The target is an NADH:ubiquinone oxidoreductase 30kDa subunit domain-containing protein from Acidobacteriota.

Target sequence: MVGRDWESEVKAVFGEDNVSRGADGYFWVQIGPQALRESVAALKDRLGLTNLSTIVAEDMREHYLLSYPFLGGIVVTLQVRIDKDKPEVPSLAGTVAGAIVYEREVHDVMGITPVGHPDLRRQVLPDDWPVGVHPLRKDTKLPSGSME

Starting antibody Fv, with heavy (HC) and light (LC) chains each numbered sequentially: VH: EVQLQQSGPELVQPGASVKISCKTSGYTFTDYSMHWVKQSHGKSLEWIGGILPISGYPSYKQSFKDKATLTVDKSSSTAYMELNSLTSEDSAVYYCATPEFHYWGQGTLVTVSA VL: DILLTQSPAILSVSPGERVSFSCRASQSIGLDLHWFQQRINGSPRLLIEYATILASGIPSRFSGSGSGTDFTLTINSVESEDIADYYCQQDVRLPYTFGSGTKLEIK

Structure prediction before any mutation:
Amino acid sequence: MVGRDWESEVKAVFGEDNVSRGADGYFWVQIGPQALRESVAALKDRLGLTNLSTIVAEDMREHYLLSYPFLGGIVVTLQVRIDKDKPEVPSLAGTVAGAIVYEREVHDVMGITPVGHPDLRRQVLPDDWPVGVHPLRKDTKLPSGSME
Amino acid sequence: EVQLQQSGPELVQPGASVKISCKTSGYTFTDYSMHWVKQSHGKSLEWIGGILPISGYPSYKQSFKDKATLTVDKSSSTAYMELNSLTSEDSAVYYCATPEFHYWGQGTLVTVSA
Amino acid sequence: DILLTQSPAILSVSPGERVSFSCRASQSIGLDLHWFQQRINGSPRLLIEYATILASGIPSRFSGSGSGTDFTLTINSVESEDIADYYCQQDVRLPYTFGSGTKLEIK
């Protein structure tokens, strides 16, 4: 019988020209932050991809980049560019298992706010870490004494 | 600067179809999902469905799956909703809106006369 | 589907009074509750997002509180321009749903 054509299905959800496939067979899709929640819903509904393995945050020259790898029969990674002057993204905490923890980590270390997150406690940094100091940002100066 | 401009009011006979347009400006059309909402006279708002403009991939509330068809035209930054087999229960104002309902169109009145 | 129950259906108050609108969700929605104003013949207008965050351009007399299942919109001192219908809305679970609305009248 005909096997599942994952490339065709991913392209049906995200557009023929907006989907790339790496040498490892993983799919990469760039989306706007204001399409994130609906893109995740489409991954679940059409592709059956419900397992978010992590959220990877990177400080790029012109923006922050968030990567959302969804695992299942294939891997589809949603990539979101975040303006540095408005570092916000819609929270997935209510819709995706594990997202609440990953989003707190990203907020702690990069200062990107997951809007609508129920509990933005510090997850990774010590309690005495200065508010507003995000150690993975390229422009961060670490406060004296925080390393001890 | 974000604007959602909807097509004008429609007066139609039962059984007909209508197609409502929502032309957008002031943002990158393919970076935002688009949503459609129904409001019957004197009643609350009801989500019909949404669409990812990058691909035209739609999602629908179950009760609207056989009533509404969502499409987009990326070249004109315009979203469309077609309502088929109209009855008096379809008489309402219909809105398009951006994600999280930050920006709304002005609404399109559809009146289905007996 | 997540049912949003708004109460009361009608609030009638005098200018300058403090007024509160209630919205209750049929199951926990965290902070994913948003408040909208709709004046006569107008489109809905976002007032409060994520239960407590004042939307851009909204007067500071508006505020929101609550989480989980019980949410409140408050107008600290009602003005005549606040005559409108007020709706709550959730976007954590498909289908997205709106409350039945509360009409604010000014005596």
């Amino acid at each position: 019988m005909v096997g599942r054509d994952w490339e065709s299905e991913v392209k049906a959800v995200f557009g023929e020209d907006n989907v790339s496939r790496g040498a490892d067979g993983y799919f990469w899709v760039q989306i706007g932050p204001q399409a994130l929640r609906e893109s995740v819903a489409a991954l679940k509904d059409r592709l059956g991809l419900t397992n978010l393995s992590t959220i990877v945050a990177e400080d790029m020259r012109e923006h922050y980049l968030l990567s959302y790898p969804f695992l299942g029969g294939i891997v589809v990674t949603l990539q979101v560019r975040i303006d540095k002057d408005k570092p916000e993204v819609p929270s997935l905490a209510g819709t995706v298992a594990g997202a609440i923890v990953y989003e707190r980590e990203v907020h702690d270390v990069m200062g990107i706010t997951p809007v609508g997150h129920p509990d933005l406690r510090r997850q990774v940094l010590p309690d005495d870490w200065p508010v507003g100091v995000h150690p993975l940002r390229k422009d961060t100066k670490l406060p004296s004494g925080s390393m001890e | 600067e974000v604007q959602l401009q909807q097509s004008g009011p429609e007066l139609v006979q039962p059984g007909a179809s209508v197609k409502i347009s929502c032309k957008t400006s002031g943002y990158t059309f393919t970076d935002y999902s688009m949503h459609w909402v129904k409001q019957s006279h004197g009643k609350s708002l009801e989500w019909i469905g949404g669409i990812l403009p990058i691909s035209g991939y739609p999602s629908y509330k179950q009760s609207f799956k056989d009533k509404a068809t969502l499409t987009v035209d990326k070249s004109s930054s315009t979203a469309y909703m077609e309502l088929n087999s109209l009855t008096s229960e379809d008489s309402a104002v219909y809105y398009c809106a951006t994600p999280e309902f930050h920006y709304w169109g002005q609404g399109t009145l559809v009146t289905v006369s007996a | 589907d997540i049912l949003l129950t708004q109460s009361p259906a009608i609030l009638s108050v005098s200018p300058g009074e403090r007024v509160s609108f209630s919205c209750r969700a049929s199951q926990s929605i965290g902070l994913d509750l948003h408040w909208f104003q709709q004046r006569i013949n107008g489109s809905p207008r976002l007032l409060i997002e994520y239960a407590t965050i004042l939307a851009s351009g909204i007067p500071s007399r508006f505020s929101g509180s609550g989480s989980g299942t019980d949410f409140t919109l408050t107008i600290n001192s009602v003005e005549s321009e606040d005559i409108a219908d007020y709706y709550c809305q959730q976007d954590v679970r498909l289908p997205y749903t709106f409350g039945s609305g509360t009409k604010l009248e000014i005596k």

All structures and binding effects here are model predictions and should not be taken as experimental findings.

## Candidate 1

Q: LC Leu94, in CDR-L3, only grazes target Ala41. We need a binder at least as good as the starting one. Does Leu94Tyr clear that bar?

A: Yes, it is predicted to surpass it, and becomes the parent sequence. Tyr94 packs against Ala41, although LC Val92 and Arg93 lose their contacts with target Gly94. The larger ring probably reaches a helix surface that leucine leaves exposed.

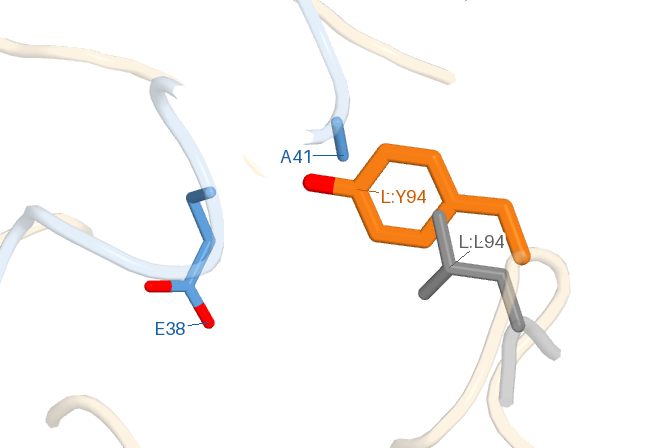
LC Leu94Tyr near target Glu38 and Ala41, with the old side chain gray, the new one orange and target residues blue. Throughout, dashed lines are the polar contacts of just the one model drawn; the discussion ignores those that don't recur across predictions.

## Candidate 2

Q: HC Tyr32 and Pro99 rest on target Gln34, and LC Tyr50 covers target Val115 and Gly116. HC Tyr32Phe + HC Pro99Asn + LC Tyr50Gln would impair recognition. True?

A: True, predicted recognition suffers greatly, and no reliable pose emerges. Trading two packing rings for polar amides may be costly, but no single mutation can be blamed.

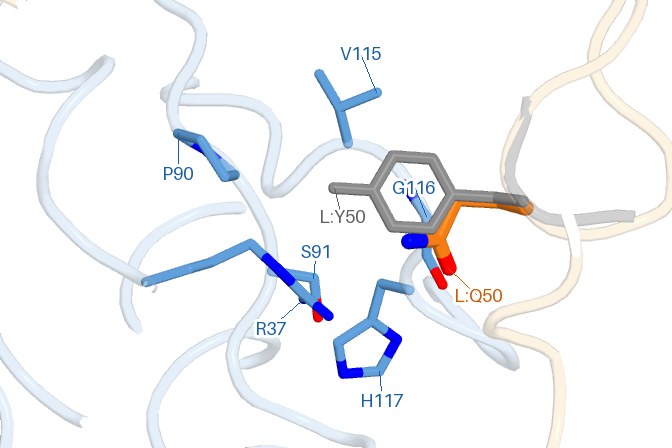
LC Tyr50Gln, overlaid on the parent's pose, near target Val115 and Gly116.

## Candidate 3

Q: LC Asp32 forms a salt bridge with target Arg37, LC Val92 touches target Thr95, and LC Tyr96 hydrogen-bonds to target Glu38. Does LC Asp32Tyr + Val92His + Tyr96His weaken or strengthen binding?

A: It weakens predicted binding. Tyr32 packs on target Arg37 and Gly94 and hydrogen-bonds to Ser91 and the Ala93 backbone. His92 meets Gly94, while His96 has no lasting contact. Target Glu38 gains a hydrogen bond from LC Tyr94 but loses those from HC Ser33 and His35. The new contacts may not repay the lost charge pair.

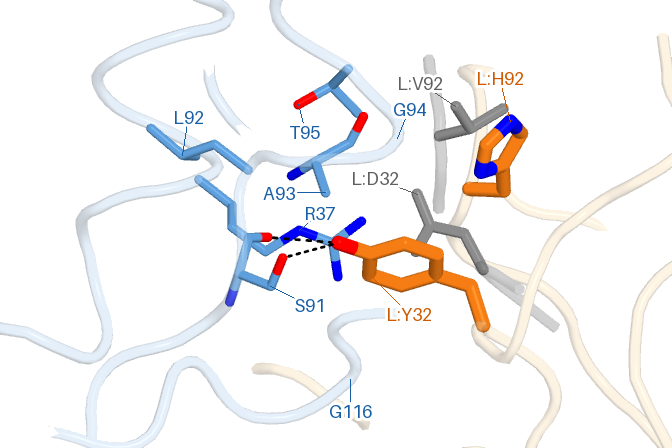
LC Asp32Tyr + Val92His near target Arg37, Ser91 and Gly94.

## Candidate 4

Q: HC Ser33 hydrogen-bonds to target Glu38, HC Ile54 lies against target Asn18, and LC Asp32 pairs with target Arg37. Weaker or stronger: the binder with HC Ser33Phe + HC Ile54Leu + LC Asp32Glu?

A: Much weaker in the model, which cannot place it with confidence. Two mutations are conservative, so phenylalanine crowding Glu38 is a plausible, though unisolated, cause.

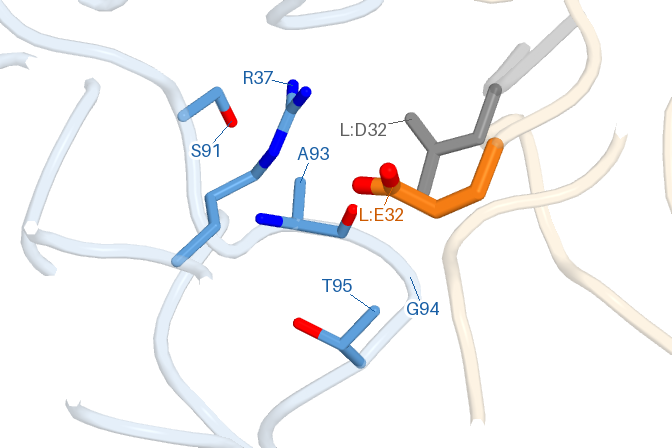
LC Asp32Glu near target Arg37 and Gly94.

## Candidate 5

Q: HC Leu52 packs on target Glu38, HC Ser55 hydrogen-bonds to the target's Val13 backbone and touches Phe14, and HC Glu100 touches target Pro90. Would HC Leu52Pro + Ser55Ile + Glu100Gln raise or lower binding?

A: Most likely lower it sharply; the model finds no dependable pose. Isoleucine lacks serine's hydroxyl, and proline could distort CDR-H2.

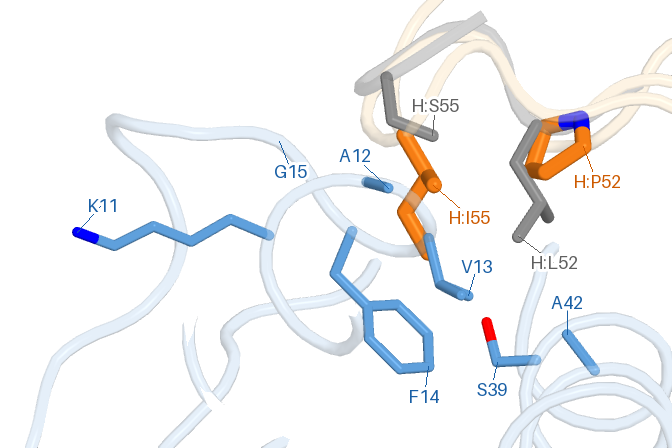
HC Ser55Ile + Leu52Pro, overlaid on the parent's pose, near target Val13 and Phe14.

## Candidate 6

Q: HC Asp31, in CDR-H1, packs on target Gly32 and shares a backbone-to-backbone hydrogen bond with target Ala35. What would you anticipate from Asp31Trp?

A: A steep predicted decline, with no trustworthy pose. This mutation alone is enough, perhaps because tryptophan cannot replace a small acid lying so close to the target's loop.

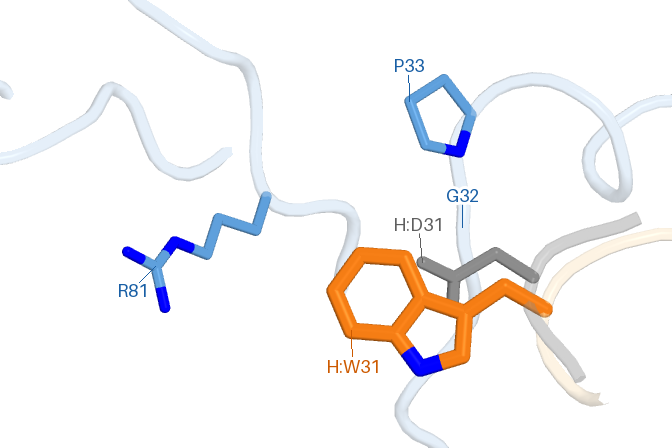
HC Asp31Trp near target Gly32, Pro33 and Arg81.

## Candidate 7

Q: HC Pro99 rests on target Gln34, LC Asp91 holds target Arg37 by a salt bridge and a backbone hydrogen bond, and LC Tyr96 bonds to target Glu38. Is HC Pro99Tyr + LC Asp91Gln + LC Tyr96Asn at least as good as the parent sequence?

A: No, it is predicted to fall far short, and its placement is uncertain. Disturbing the partners of three nearby target residues together may be too much.

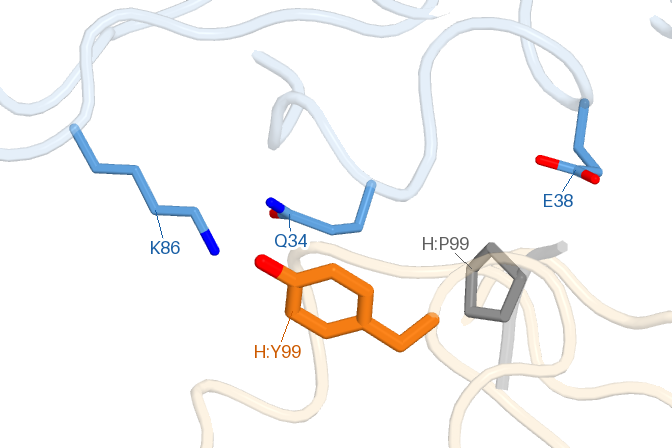
HC Pro99Tyr, overlaid on the parent's pose, near target Gln34 and Glu38.

## Candidate 8

Q: HC Glu100, in CDR-H3, touches target Pro90. Glu100Gly would impair recognition. True?

A: Not true; predicted recognition holds about steady. Glycine makes no lasting contact, so the Pro90 contact seems to contribute little. The parent sequence keeps Glu100.

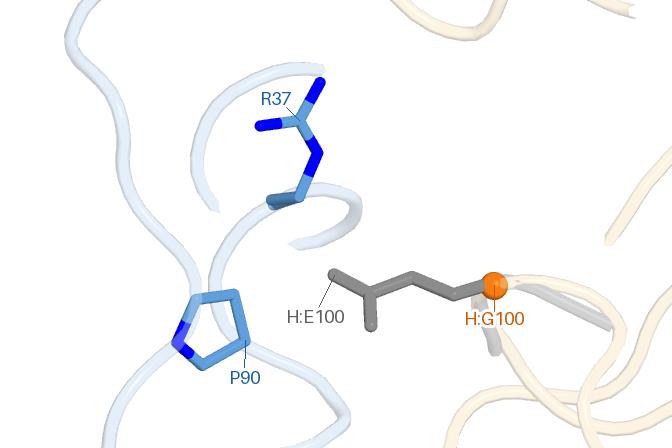
HC Glu100Gly near target Arg37 and Pro90.

## Candidate 9

Q: HC Asp31 meets target Gly32 and Ala35, while HC His35 and LC Tyr96 hydrogen-bond to target Glu38. Does HC Asp31Leu + HC His35Ser + LC Tyr96His weaken or strengthen binding?

A: It greatly weakens modelled binding, leaving no convincing pose. Losing Asp31 might suffice, and serine is probably too short to take over histidine's bond.

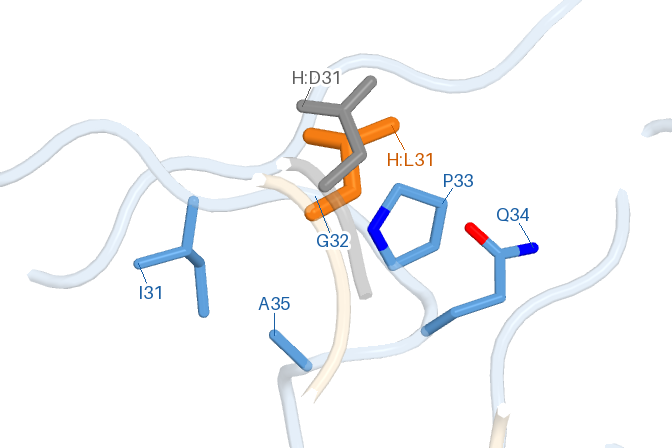
HC Asp31Leu, overlaid on the parent's pose, near target Gly32 and Ala35.

## Candidate 10

Q: LC Asp91, Val92 and Tyr94 contact target Arg37, Thr95 and Ala41, respectively. Weaker or stronger: the binder with LC Asp91Trp + Val92Ile + Tyr94Asn?

A: Neither; the prediction is about level, and the parent sequence stays. Trp91 keeps the backbone bond and packs on Arg37, which also gains a hydrogen bond from LC Tyr50. Ile92 meets target Gly94, and Asn94 has no stable contact. Aromatic contacts with arginine may offset the lost salt bridge. HC Ser33 and His35 again lose their bonds to target Glu38, so that loss need not be decisive.

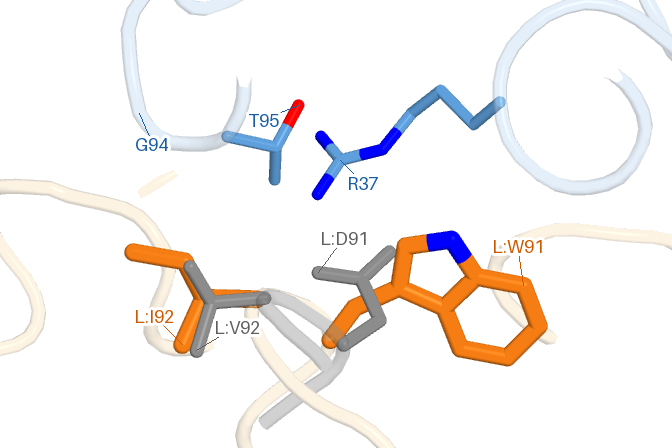
LC Val92Ile + Asp91Trp near target Arg37, Gly94 and Thr95.

## Candidate 11

Q: HC Asp31 touches target Gly32 and Ala35, HC Tyr32 touches target Gln34, and LC Asp91 pairs with target Arg37. Would HC Asp31Asn + HC Tyr32Trp + LC Asp91Leu raise or lower binding?

A: Lower it substantially, the model predicts. Asn31 only brushes the target loop, Trp32 still packs on Gln34, and Leu91 keeps just the backbone bond to Arg37. Either lost carboxylate could contribute.

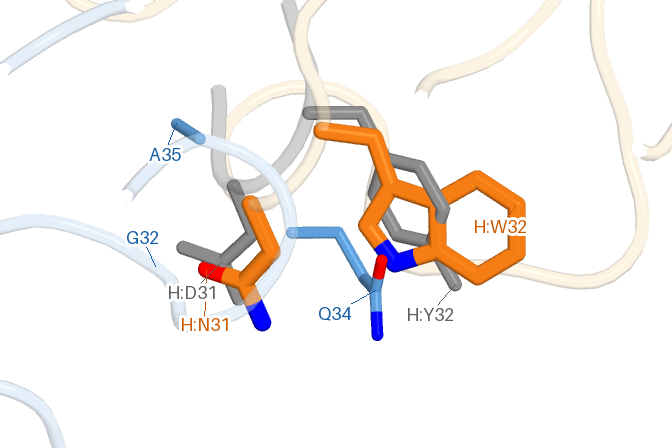
HC Asp31Asn + Tyr32Trp near target Gly32, Gln34 and Ala35.

## Candidate 12

Q: HC Asp31 sits against target Gly32, its backbone bonded to target Ala35. What outcome would you anticipate from Asp31Thr?

A: A large predicted decline, without a credible pose. Threonine is small, so bulk alone cannot explain this position. Aspartate's particular charge and shape probably matter, though its contacts do not show why.

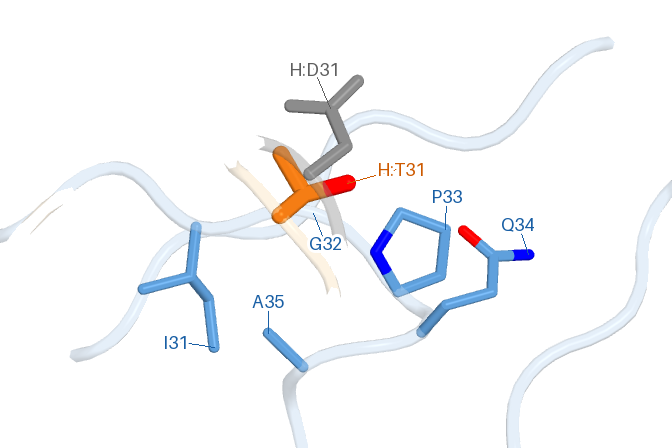
HC Asp31Thr, overlaid on the parent's pose, near target Gly32 and Ala35.

## Candidate 13

Q: HC Ser33 packs on target Glu38 and hydrogen-bonds to it. Does Ser33Ala at least match the parent sequence?

A: Yes, it is predicted to do better, and is carried forward. Ala33 still packs on Glu38 and gains a backbone-to-backbone hydrogen bond with target Gln34. HC Pro99 now packs on Glu38 too, although LC Tyr96 loses its bond there and HC Glu100 brings a like charge close. Dropping the hydroxyl may allow a snugger fit.

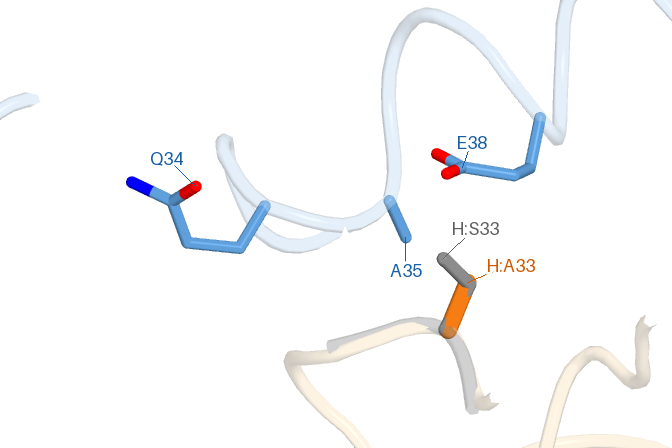
HC Ser33Ala near target Gln34, Ala35 and Glu38.

## Candidate 14

Q: HC Asp31 packs on target Gly32, HC Glu100 now forms a salt bridge with target Arg37 while lying near Glu38, and LC Ile53 skims target Val115 and Gly116. HC Asp31His + HC Glu100Tyr + LC Ile53Val would impair recognition. True?

A: True, and severely so in the prediction. Tyr100 packs on target Gln34, Arg37 and Pro90, but His31 only grazes its loop and Val53 makes no consistent contact. Given the earlier single mutations, losing Asp31 is the leading suspect.

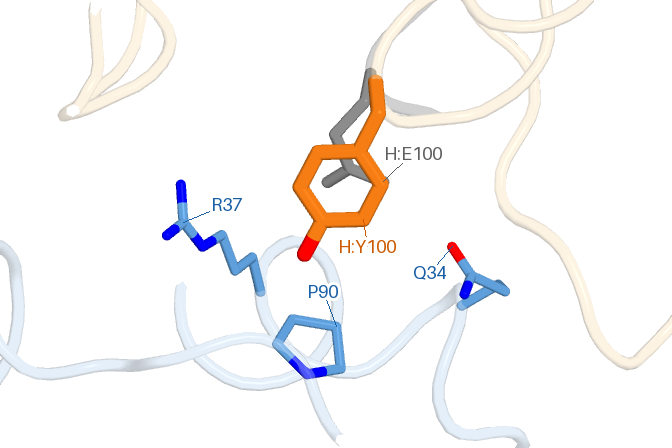
HC Glu100Tyr near target Gln34, Arg37 and Pro90.

## Candidate 15

Q: HC Pro53 has no lasting target contact, LC framework residue Glu49 just reaches target Val115, and LC Val92 brushes target Arg37, Gly94 and Thr95. Does HC Pro53Ala + LC Glu49Trp + LC Val92Thr weaken or strengthen binding?

A: It strengthens predicted binding and becomes the parent sequence. Trp49 packs on Val115, while Ala53 and Thr92 engage no more than their predecessors. HC Leu52 gains target Ser39, HC Glu100 no longer sits close to target Glu38, and HC Ala33 loses its backbone bond. An aromatic ring should suit valine better than a carboxylate does, but the three mutations share the credit.

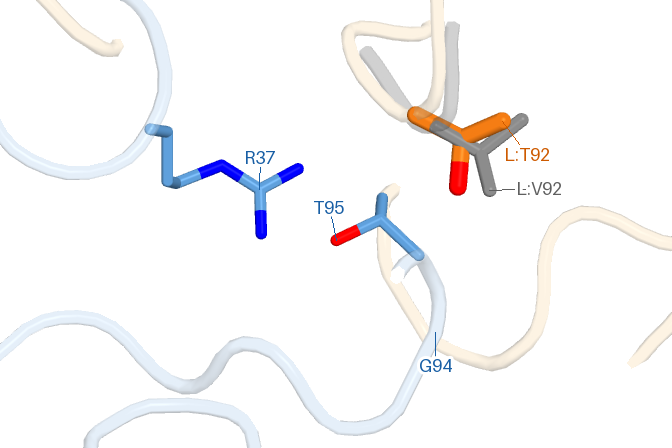
LC Val92Thr near target Arg37, Gly94 and Thr95.

## What this target wants

The best design is candidate 15, carrying HC Ser33Ala + HC Pro53Ala + LC Glu49Trp + LC Val92Thr + LC Leu94Tyr. It is predicted to bind far better than the starting antibody, with a confidently modelled interface.

Final sequence: VH: EVQLQQSGPELVQPGASVKISCKTSGYTFTDYAMHWVKQSHGKSLEWIGGILAISGYPSYKQSFKDKATLTVDKSSSTAYMELNSLTSEDSAVYYCATPEFHYWGQGTLVTVSA VL: DILLTQSPAILSVSPGERVSFSCRASQSIGLDLHWFQQRINGSPRLLIWYATILASGIPSRFSGSGSGTDFTLTINSVESEDIADYYCQQDTRYPYTFGSGTKLEIK

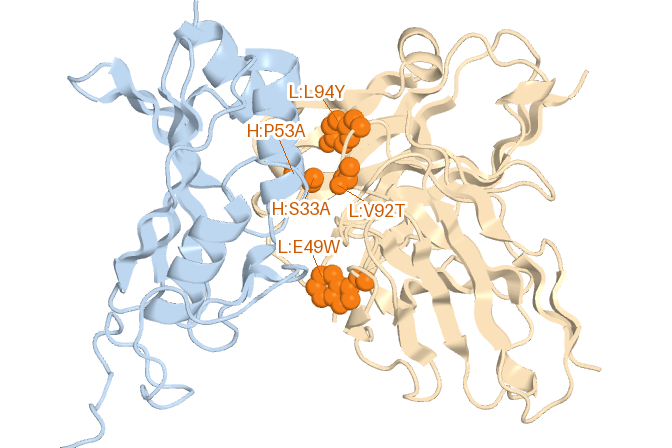
The whole final complex, with the target pale blue, the binder pale orange and side chains that differ from the start as orange spheres.

The predictions favor a binder built around target Arg37 and Glu38. Arg37 pairs with the acids LC Asp32 and Asp91, although tryptophan at 91 is tolerated in one combination. Glu38 takes a hydrogen bond from HC His35 and nonpolar packing from HC Ala33, Leu52 and Pro99, with alanine preferred over serine at 33.

Around that center, they favor HC Asp31 against target Gly32 and Ala35, and tyrosine at LC 94 over target Ala41. The best design also covers target Val115 with the aromatic LC Trp49 and Tyr50, and Gln34 with HC Tyr32 and Pro99. Its CDR-H2 offers Ser55 to the target's Val13 backbone and Tyr57 to Val13, Ala42 and Arg46.

Above all, the predictions argue against replacing HC Asp31, since every candidate that does so fares far worse. Bulky residues at HC 33 or 99, and changing several polar partners of Arg37 and Glu38 at once, also look risky, though that evidence comes only from combined mutations.